Engineer: The target is a DinB family protein from Actinomycetota: MDRDALLGREDEAWSAFVDAFAGLPDDRREVEGVVPGWSVKDLVWHCGYWADYVGDVLERISAGQPEPPDQDWEALNTMVAEDGKRLPWDEVIVAAERGRDRARAALIAMSDVTDAAASEFTDETFDHYEEHTAEIAAFAAAGKG

The starting antibody Fv, numbered sequentially along each chain, is: VH: QVQLQESGPGLVKPSETLSLTCTVSGFDDLSNTIHWVRQAPGKGLEWLGVIIGEVLTLYNTPFTSRLTISVDTSKNQFSLKLSSVTAADTAVYYCARFKGRRFRHWGQGTLVTVSS VL: EIVLTQSPDFQSVTPKEKVTITCRASQSVDDRLHWYQQKPDQSPKLLIKHASVLLSGIPSRFSGSGSGTDFTLTINSLEAEDAATYYCQQSYNFRVTFGQGTKLEIK

Here is the predicted structure of the unmutated complex.
Amino acid sequence: MDRDALLGREDEAWSAFVDAFAGLPDDRREVEGVVPGWSVKDLVWHCGYWADYVGDVLERISAGQPEPPDQDWEALNTMVAEDGKRLPWDEVIVAAERGRDRARAALIAMSDVTDAAASEFTDETFDHYEEHTAEIAAFAAAGKG
Amino acid sequence: QVQLQESGPGLVKPSETLSLTCTVSGFDDLSNTIHWVRQAPGKGLEWLGVIIGEVLTLYNTPFTSRLTISVDTSKNQFSLKLSSVTAADTAVYYCARFKGRRFRHWGQGTLVTVSS
Amino acid sequence: EIVLTQSPDFQSVTPKEKVTITCRASQSVDDRLHWYQQKPDQSPKLLIKHASVLLSGIPSRFSGSGSGTDFTLTINSLEAEDAATYYCQQSYNFRVTFGQGTKLEIK
Repeated sequence: MDRDALLGREDEAWSAFVDAFAGLPDDRREVEGVVPGWSVKDLVWHCGYWADYVGDVLERISAGQPEPPDQDWEALNTMVAEDGKRLPWDEVIVAAERGRDRARAALIAMSDVTDAAASEFTDETFDHYEEHTAEIAAFAAAGKG
Repeated sequence: QVQLQESGPGLVKPSETLSLTCTVSGFDDLSNTIHWVRQAPGKGLEWLGVIIGEVLTLYNTPFTSRLTISVDTSKNQFSLKLSSVTAADTAVYYCARFKGRRFRHWGQGTLVTVSS
Repeated sequence: EIVLTQSPDFQSVTPKEKVTITCRASQSVDDRLHWYQQKPDQSPKLLIKHASVLLSGIPSRFSGSGSGTDFTLTINSLEAEDAATYYCQQSYNFRVTFGQGTKLEIK
């Protein structure tokens, strides 16, 4: 998939992600149970974190630097989520948009978008947003009663 | 370490309901999107369906009238029920973790034979 | 429904040969095409993600190519342990489909 197609898919998926939670009342944004232990706010923070992460990966590839080392991704997700729970919604959404913007900018700046780079971008942006969009939609439907 | 284990009866009579459980461990804070896939003896892989969250189900079209997939999130247990079974439902049944739109973690599979 | 058609269904091969397996989708799936290997009495094993990206620990004799509707899995210099059934899988949307499988046997 070429750069323009990747950027188009990311924009489409981000828009759908935002639409999935835009209609929720303020008091439901922090209700846990979208997935075990996590709220809509937690998922927005989480998606923003991983978009920022893949921005860093792509920047490193462009600079000829080593990728970040493997680590316990499950433990990292827990620690990241704890940090996001301390922030108000408005700060979470701004941080998530910055992470998204970093990922997009890093892809735009690459001179050669290799299959590996395209795969990382896919995994941590639009496929990731779409996965959690489905979870948020299920949560919204359950709460509509 | 991610682990998935299917369990249930190995033999089911025709017209009855096949009932299976998948127990998942080794990932605590992420979505456990578990899909069900089966494989008849000597045949290919056949996707059955998924539950997202606790209520949103997607089923493969031939199974929409017979299949129920559910989850008990407090136990990380996913359940599959297939009603009105026939010999054609004899298969190895897998649960598999869906992440990044692909299946990297699979259970061992459990053979269910439909026979009178 | 997105139908994946693999070719061939079956192939008897000699060690060290180059083997090519194809997967054709009934509509574009972009690069959302993944390849699995399944040995007898085992669960499927993911080999290749996003049409062409090899997973860690998979031998470099495996490669994948394609996008849109036409995809290829290549085993360069086949080894005896590669005797297995190979499946393509699409995930362009959340409704997953698999190809019918390609069985490779060693002569």

Analyst: All structures and binding effects here are computed, and would take experiments to confirm.

Engineer: Heavy D29, in CDR-H1, only grazes target E74. What does D29V do?

Analyst: It ranks about the same, so the start remains the running best. Valine rests against target P36, but that contact brings no evident gain.

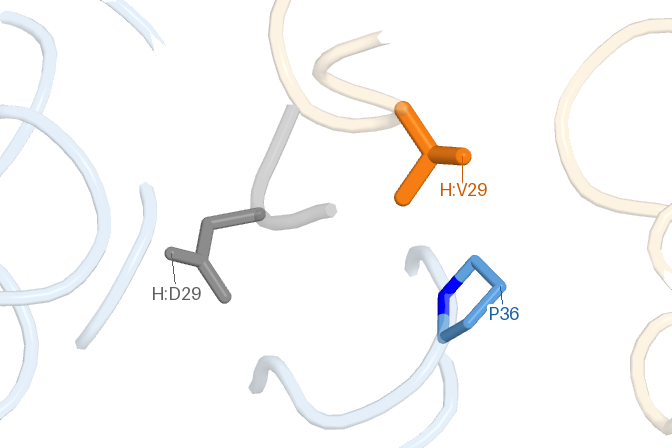
Heavy D29V near target P36, with the old binder laid onto the new pose, the old side chain gray, the new one orange and target residues blue. These views use one predicted model apiece and draw its polar contacts as dashes; some don't hold up in repeat predictions, and the text doesn't count them.

Engineer: Its neighbor, heavy D28, also brushes target E74. What about D28S?

Analyst: Predicted affinity rises, and this becomes the running best. Serine only lightly touches target E74 and T78, so the likely benefit is removing a negative charge beside E74.

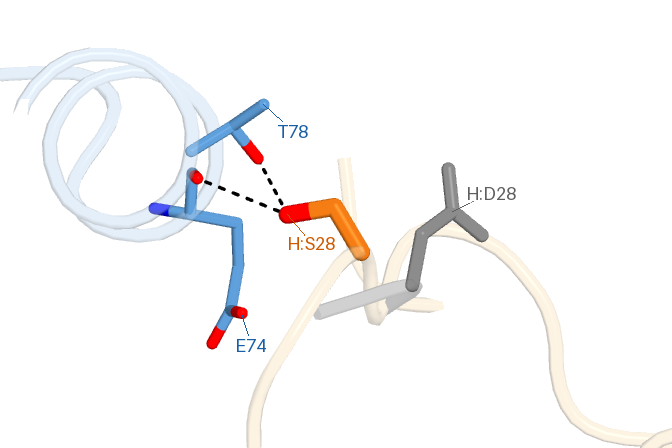
Heavy D28S with target E74 and T78.

Engineer: Light V53, in CDR-L2, lies against target D115 and S119. How does V53A fare?

Analyst: It is a far poorer predicted binder, with no reliable bound structure. Alanine is probably too small to cover that patch of helix.

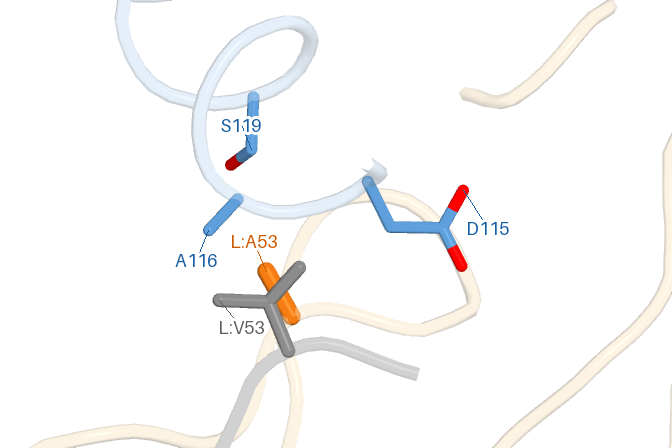
Light V53A with target D115, A116 and S119.

Engineer: Next is heavy V55I + light H50Y. Heavy V55, in CDR-H2, contacts target A138. Light H50, in CDR-L2, hydrogen-bonds to target S119 and sits against it and T122.

Analyst: The candidate ranks far worse and cannot be placed with confidence. Either larger side chain might crowd the target's helices, but their effects cannot be separated.

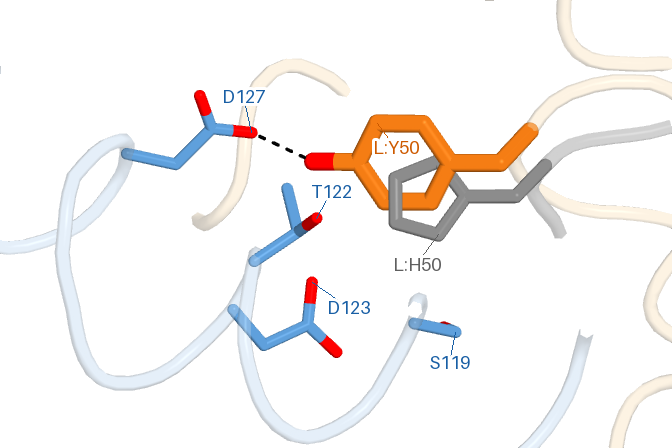
Light H50Y with target S119, T122, D123 and D127.

Engineer: And heavy L30S + R102Y? In the running best, L30 in CDR-H1 touches target W38 and N77, while R102 in CDR-H3 forms a salt bridge with target D123.

Analyst: Predicted affinity falls. Serine contacts target V35, P36 and W38, hydrogen-bonding to W38 and the P36 backbone. Tyrosine lies against target D123 and hydrogen-bonds to it. Heavy F27 also gains contact with target E74, and heavy T33 a hydrogen bond to target E131. These additions may not repay the lost salt bridge or leucine's nonpolar bulk.

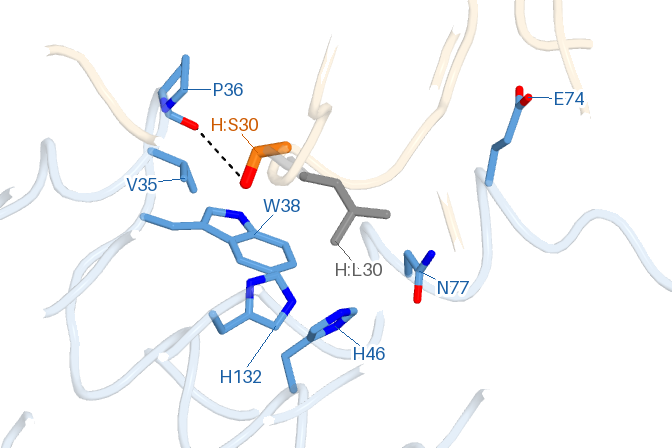
Heavy L30S with target V35, P36, W38 and N77.

Engineer: Heavy S28 lightly touches target E74 and T78. What happens with S28T?

Analyst: It scores level with the running best, which stays. Threonine makes backbone-mediated hydrogen bonds with target E74 and also bonds to T78, while heavy L30 loses target N77. Such bonds may merely replace ones made with water.

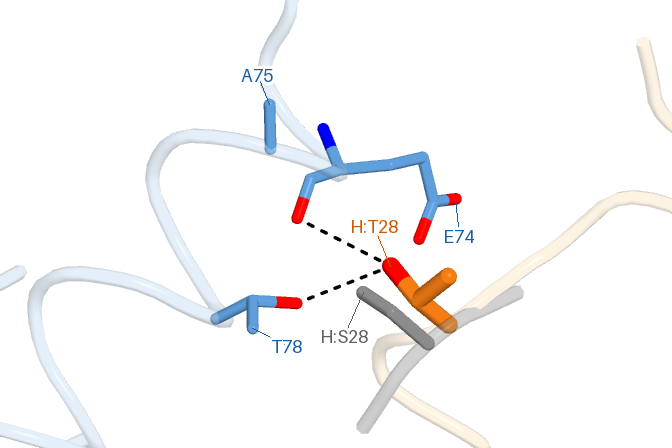
Heavy S28T with target E74, A75 and T78.

Engineer: What of heavy L30Y + I52L? L30 meets target W38 and N77, and I52, in CDR-H2, skims target A134 and A138.

Analyst: This is expected to be a much weaker binder, and its placement is uncertain. Tyrosine may be too bulky, or leucine's different branching may fit poorly; neither replacement is seen alone.

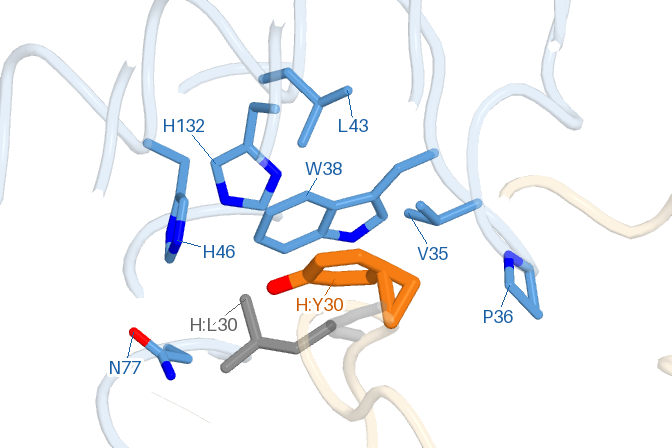
Heavy L30Y with target W38, L43, H46, N77 and H132.

Engineer: Heavy S28A removes the hydroxyl from the serine grazing target E74 and T78. Does that matter?

Analyst: Predicted affinity is about unchanged, and serine stays. Alanine settles against target E74, and heavy L30 loses target N77. The hydroxyl looks dispensable, consistent with charge removal explaining the earlier gain.

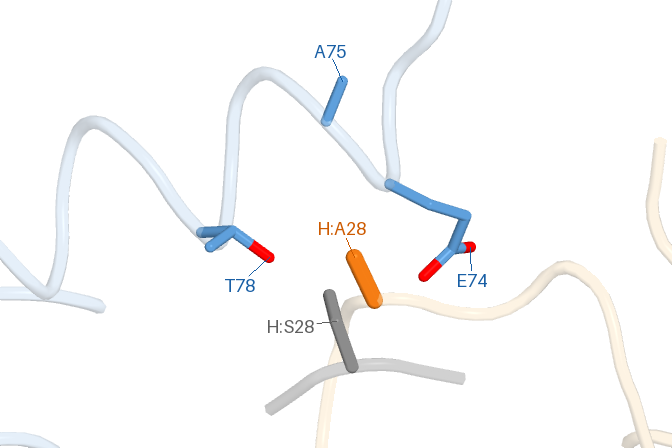
Heavy S28A with target E74, A75 and T78.

Engineer: Light K49, a framework residue, forms salt bridges with target E120 and D123. How does K49R compare?

Analyst: It scores below the running best, without a dependable pose. Since the charge is preserved, arginine's longer, broader shape is the likely difficulty.

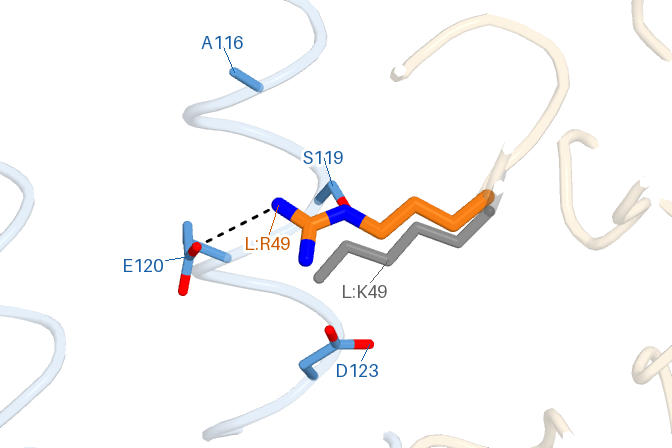
Light K49R with target A116, S119, E120 and D123.

Engineer: Now heavy D29V + light R32D. Heavy D29 currently brushes target V35, P36 and W38. Light R32, in CDR-L1, has a salt bridge to target D127 but sits near the positive target R9.

Analyst: Predicted affinity falls sharply, and no trustworthy pose emerges. Losing the salt bridge could contribute. However, heavy D29V was neutral only with heavy D28 still present, so either replacement could be responsible.

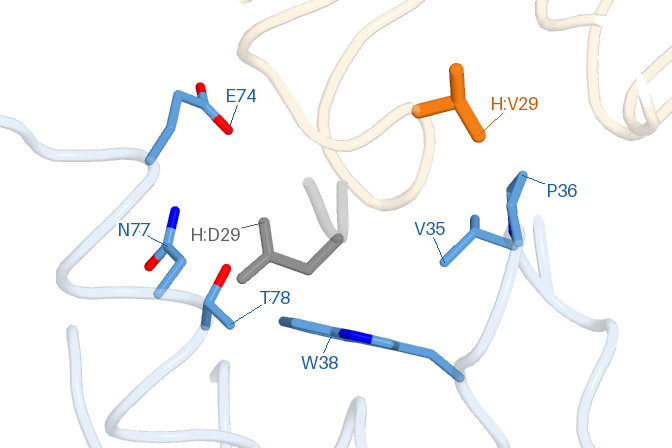
Heavy D29V near target V35, P36 and W38, with the variant laid onto the earlier design's pose.

Engineer: Back at heavy S28, with its slight contact to target E74 and T78, what does S28R give?

Analyst: Much the same rank, so it is not carried forward. Arginine just grazes target P36 and E74, and heavy F27 gains contact with E74. With no salt bridge formed, positive charge apparently adds nothing over a neutral residue.

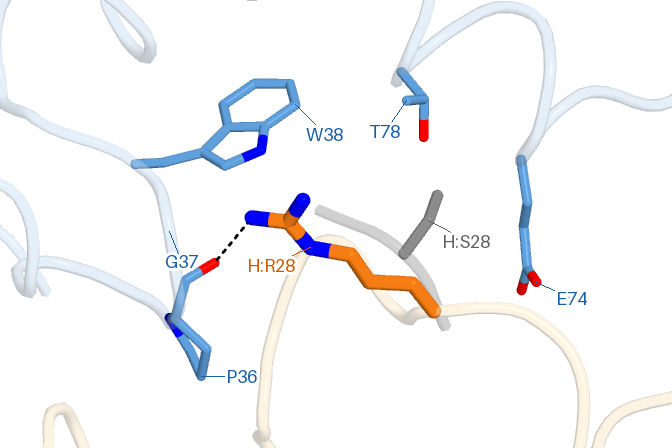
Heavy S28R with target P36, E74 and T78.

Engineer: What about light V53H, where valine covers target D115 and S119?

Analyst: That candidate scores far below the running best, and its contacts are uncertain. A larger, polar ring fails as alanine does, suggesting that the site suits valine's size and shape.

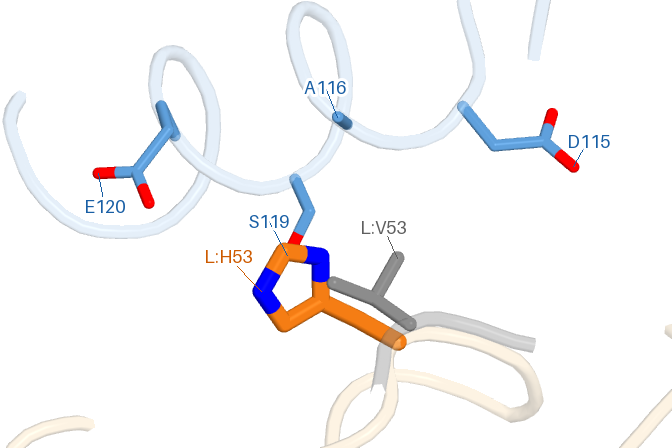
Light V53H with target D115, A116, S119 and E120.

Engineer: Heavy R102N replaces the arginine paired with target D123. What follows?

Analyst: A much poorer predicted binder, with no settled pose. Asparagine lacks arginine's reach and charge. Together with the candidate containing heavy R102Y, this suggests the salt bridge matters.

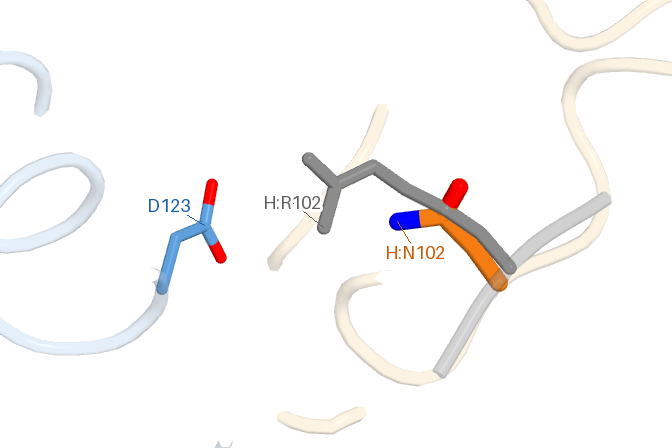
Heavy R102N with target D123.

Engineer: And heavy D29I, where aspartate skims the target loop at V35, P36 and W38?

Analyst: It ranks far worse. There are no reliable contacts to explain why. Valine was tolerated in the starting design, so isoleucine's extra bulk or the changed neighbor at heavy 28 might make the difference.

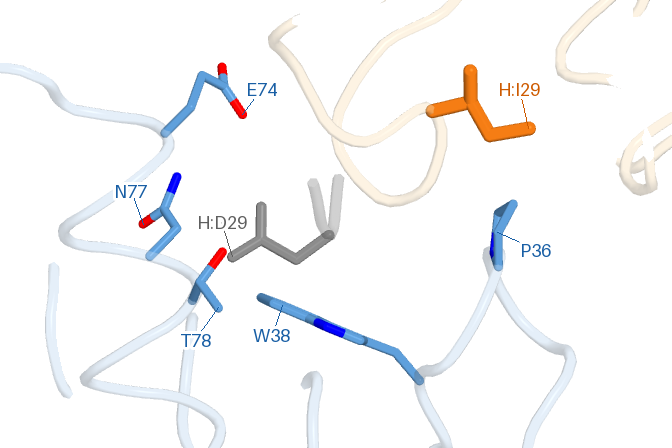
Heavy D29I near target P36, W38 and E74, with the variant laid onto the earlier design's pose.

Engineer: Light D31, in CDR-L1, has no consistent target contact. What does D31P do?

Analyst: It is a better predicted binder and becomes the running best. Proline rests on target M1, and heavy S28 gains a backbone hydrogen bond to target E74. Meanwhile heavy L30 loses target N77, heavy L56 loses target A138, and light D30 loses its salt bridge to target R9. Proline may compensate by stiffening the loop and adding nonpolar contact.

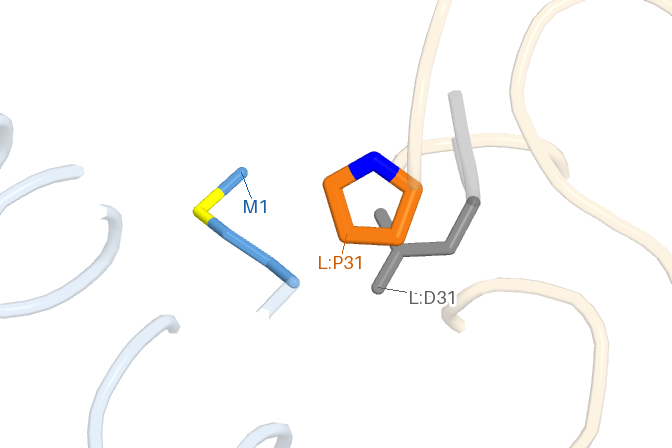
Light D31P with target M1.

Engineer: How about heavy L30H + light V53Y? Heavy L30 now nestles among target V35, W38, L43, H46 and H132, and light V53 still covers target D115 and S119.

Analyst: Predicted affinity falls steeply. Histidine touches only target P36 and W38. Tyrosine lies on target A116 and S119 and hydrogen-bonds to E120. Heavy S31 gains a hydrogen bond to target E135, and heavy K99 a salt bridge to target E131. Poorer fit of either ring may outweigh these polar gains.

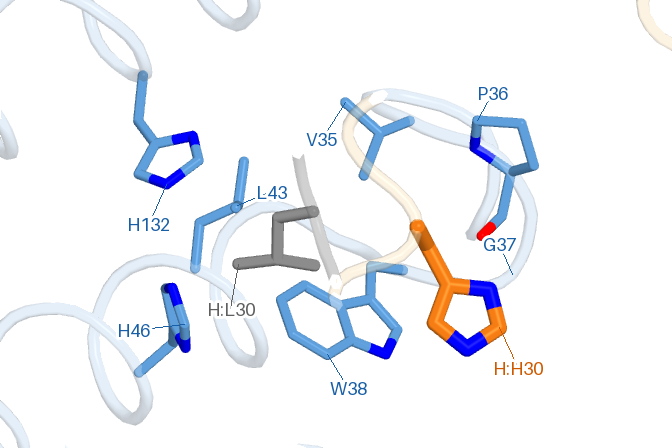
Heavy L30H with target V35, P36, W38, L43, H46 and H132.

Engineer: What about heavy L30V + light R32D? The leucine occupies that same cluster around target W38, and the arginine pairs with target D127 near target R9.

Analyst: This is expected to be a far stronger binder, and it becomes the running best. Valine keeps target W38, H46 and H132. Light D30 gains contact with target M1 and a backbone hydrogen bond to target R9, while light P31 reaches target T122. Light D32 sits near target D127, a like-charge pairing that does not explain the gain. Valine may fit better, or removing arginine may let CDR-L1 settle near target R9. Neither earns the credit alone, particularly as light R32D ranks far worse alongside heavy D29V, before the proline is present.

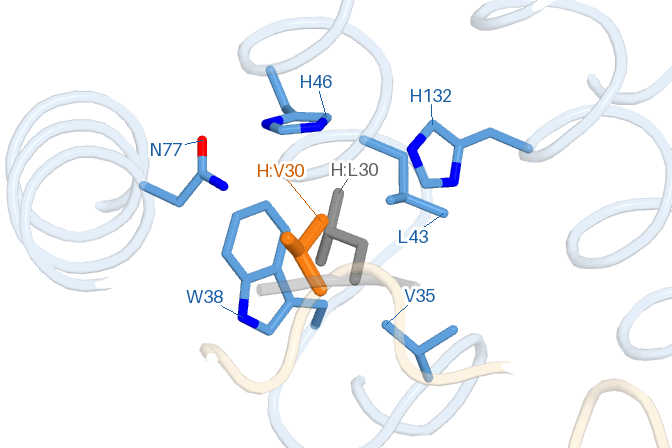
Heavy L30V with target V35, W38, L43, H46 and H132.

Engineer: Which candidate is best overall?

Analyst: The one carrying heavy D28S + L30V and light D31P + R32D, which ranks far better than the start and has a confidently predicted interface: VH: QVQLQESGPGLVKPSETLSLTCTVSGFSDVSNTIHWVRQAPGKGLEWLGVIIGEVLTLYNTPFTSRLTISVDTSKNQFSLKLSSVTAADTAVYYCARFKGRRFRHWGQGTLVTVSS VL: EIVLTQSPDFQSVTPKEKVTITCRASQSVDPDLHWYQQKPDQSPKLLIKHASVLLSGIPSRFSGSGSGTDFTLTINSLEAEDAATYYCQQSYNFRVTFGQGTKLEIK

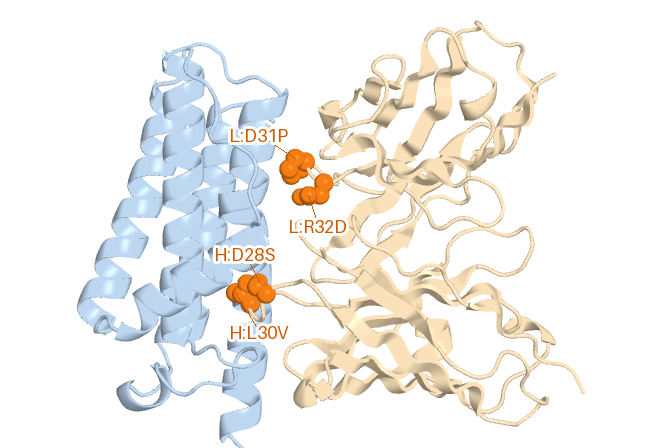
The whole final complex, with the target pale blue, the binder pale orange and side chains that differ from the start as orange spheres.

Engineer: What does this target want from a binder?

Analyst: The predictions favor positive side chains facing its acidic helices: heavy R102 and light K49 at target D123, heavy R101 at target D127 and E130, and heavy R97 at target E74. Light H50, S52 and V53 cover target D115, S119 and T122 through hydrogen bonds and close packing. Nonpolar heavy I52, heavy V55 and light F94 line the target stretch from E131 to A142. Several of these roles rest on modelled contacts alone.

They also favor a nonacidic residue at heavy 28, proline at light 31 and, with that proline present, a compact valine at heavy 30 against target W38 together with aspartate at light 32. They argue against shrinking light V53 or giving it a ring, neutralizing heavy R102, exchanging light K49 for arginine, and putting isoleucine at heavy 29. Rings at heavy 30 and tyrosine at light 50 look unfavorable too, though only paired replacements support that.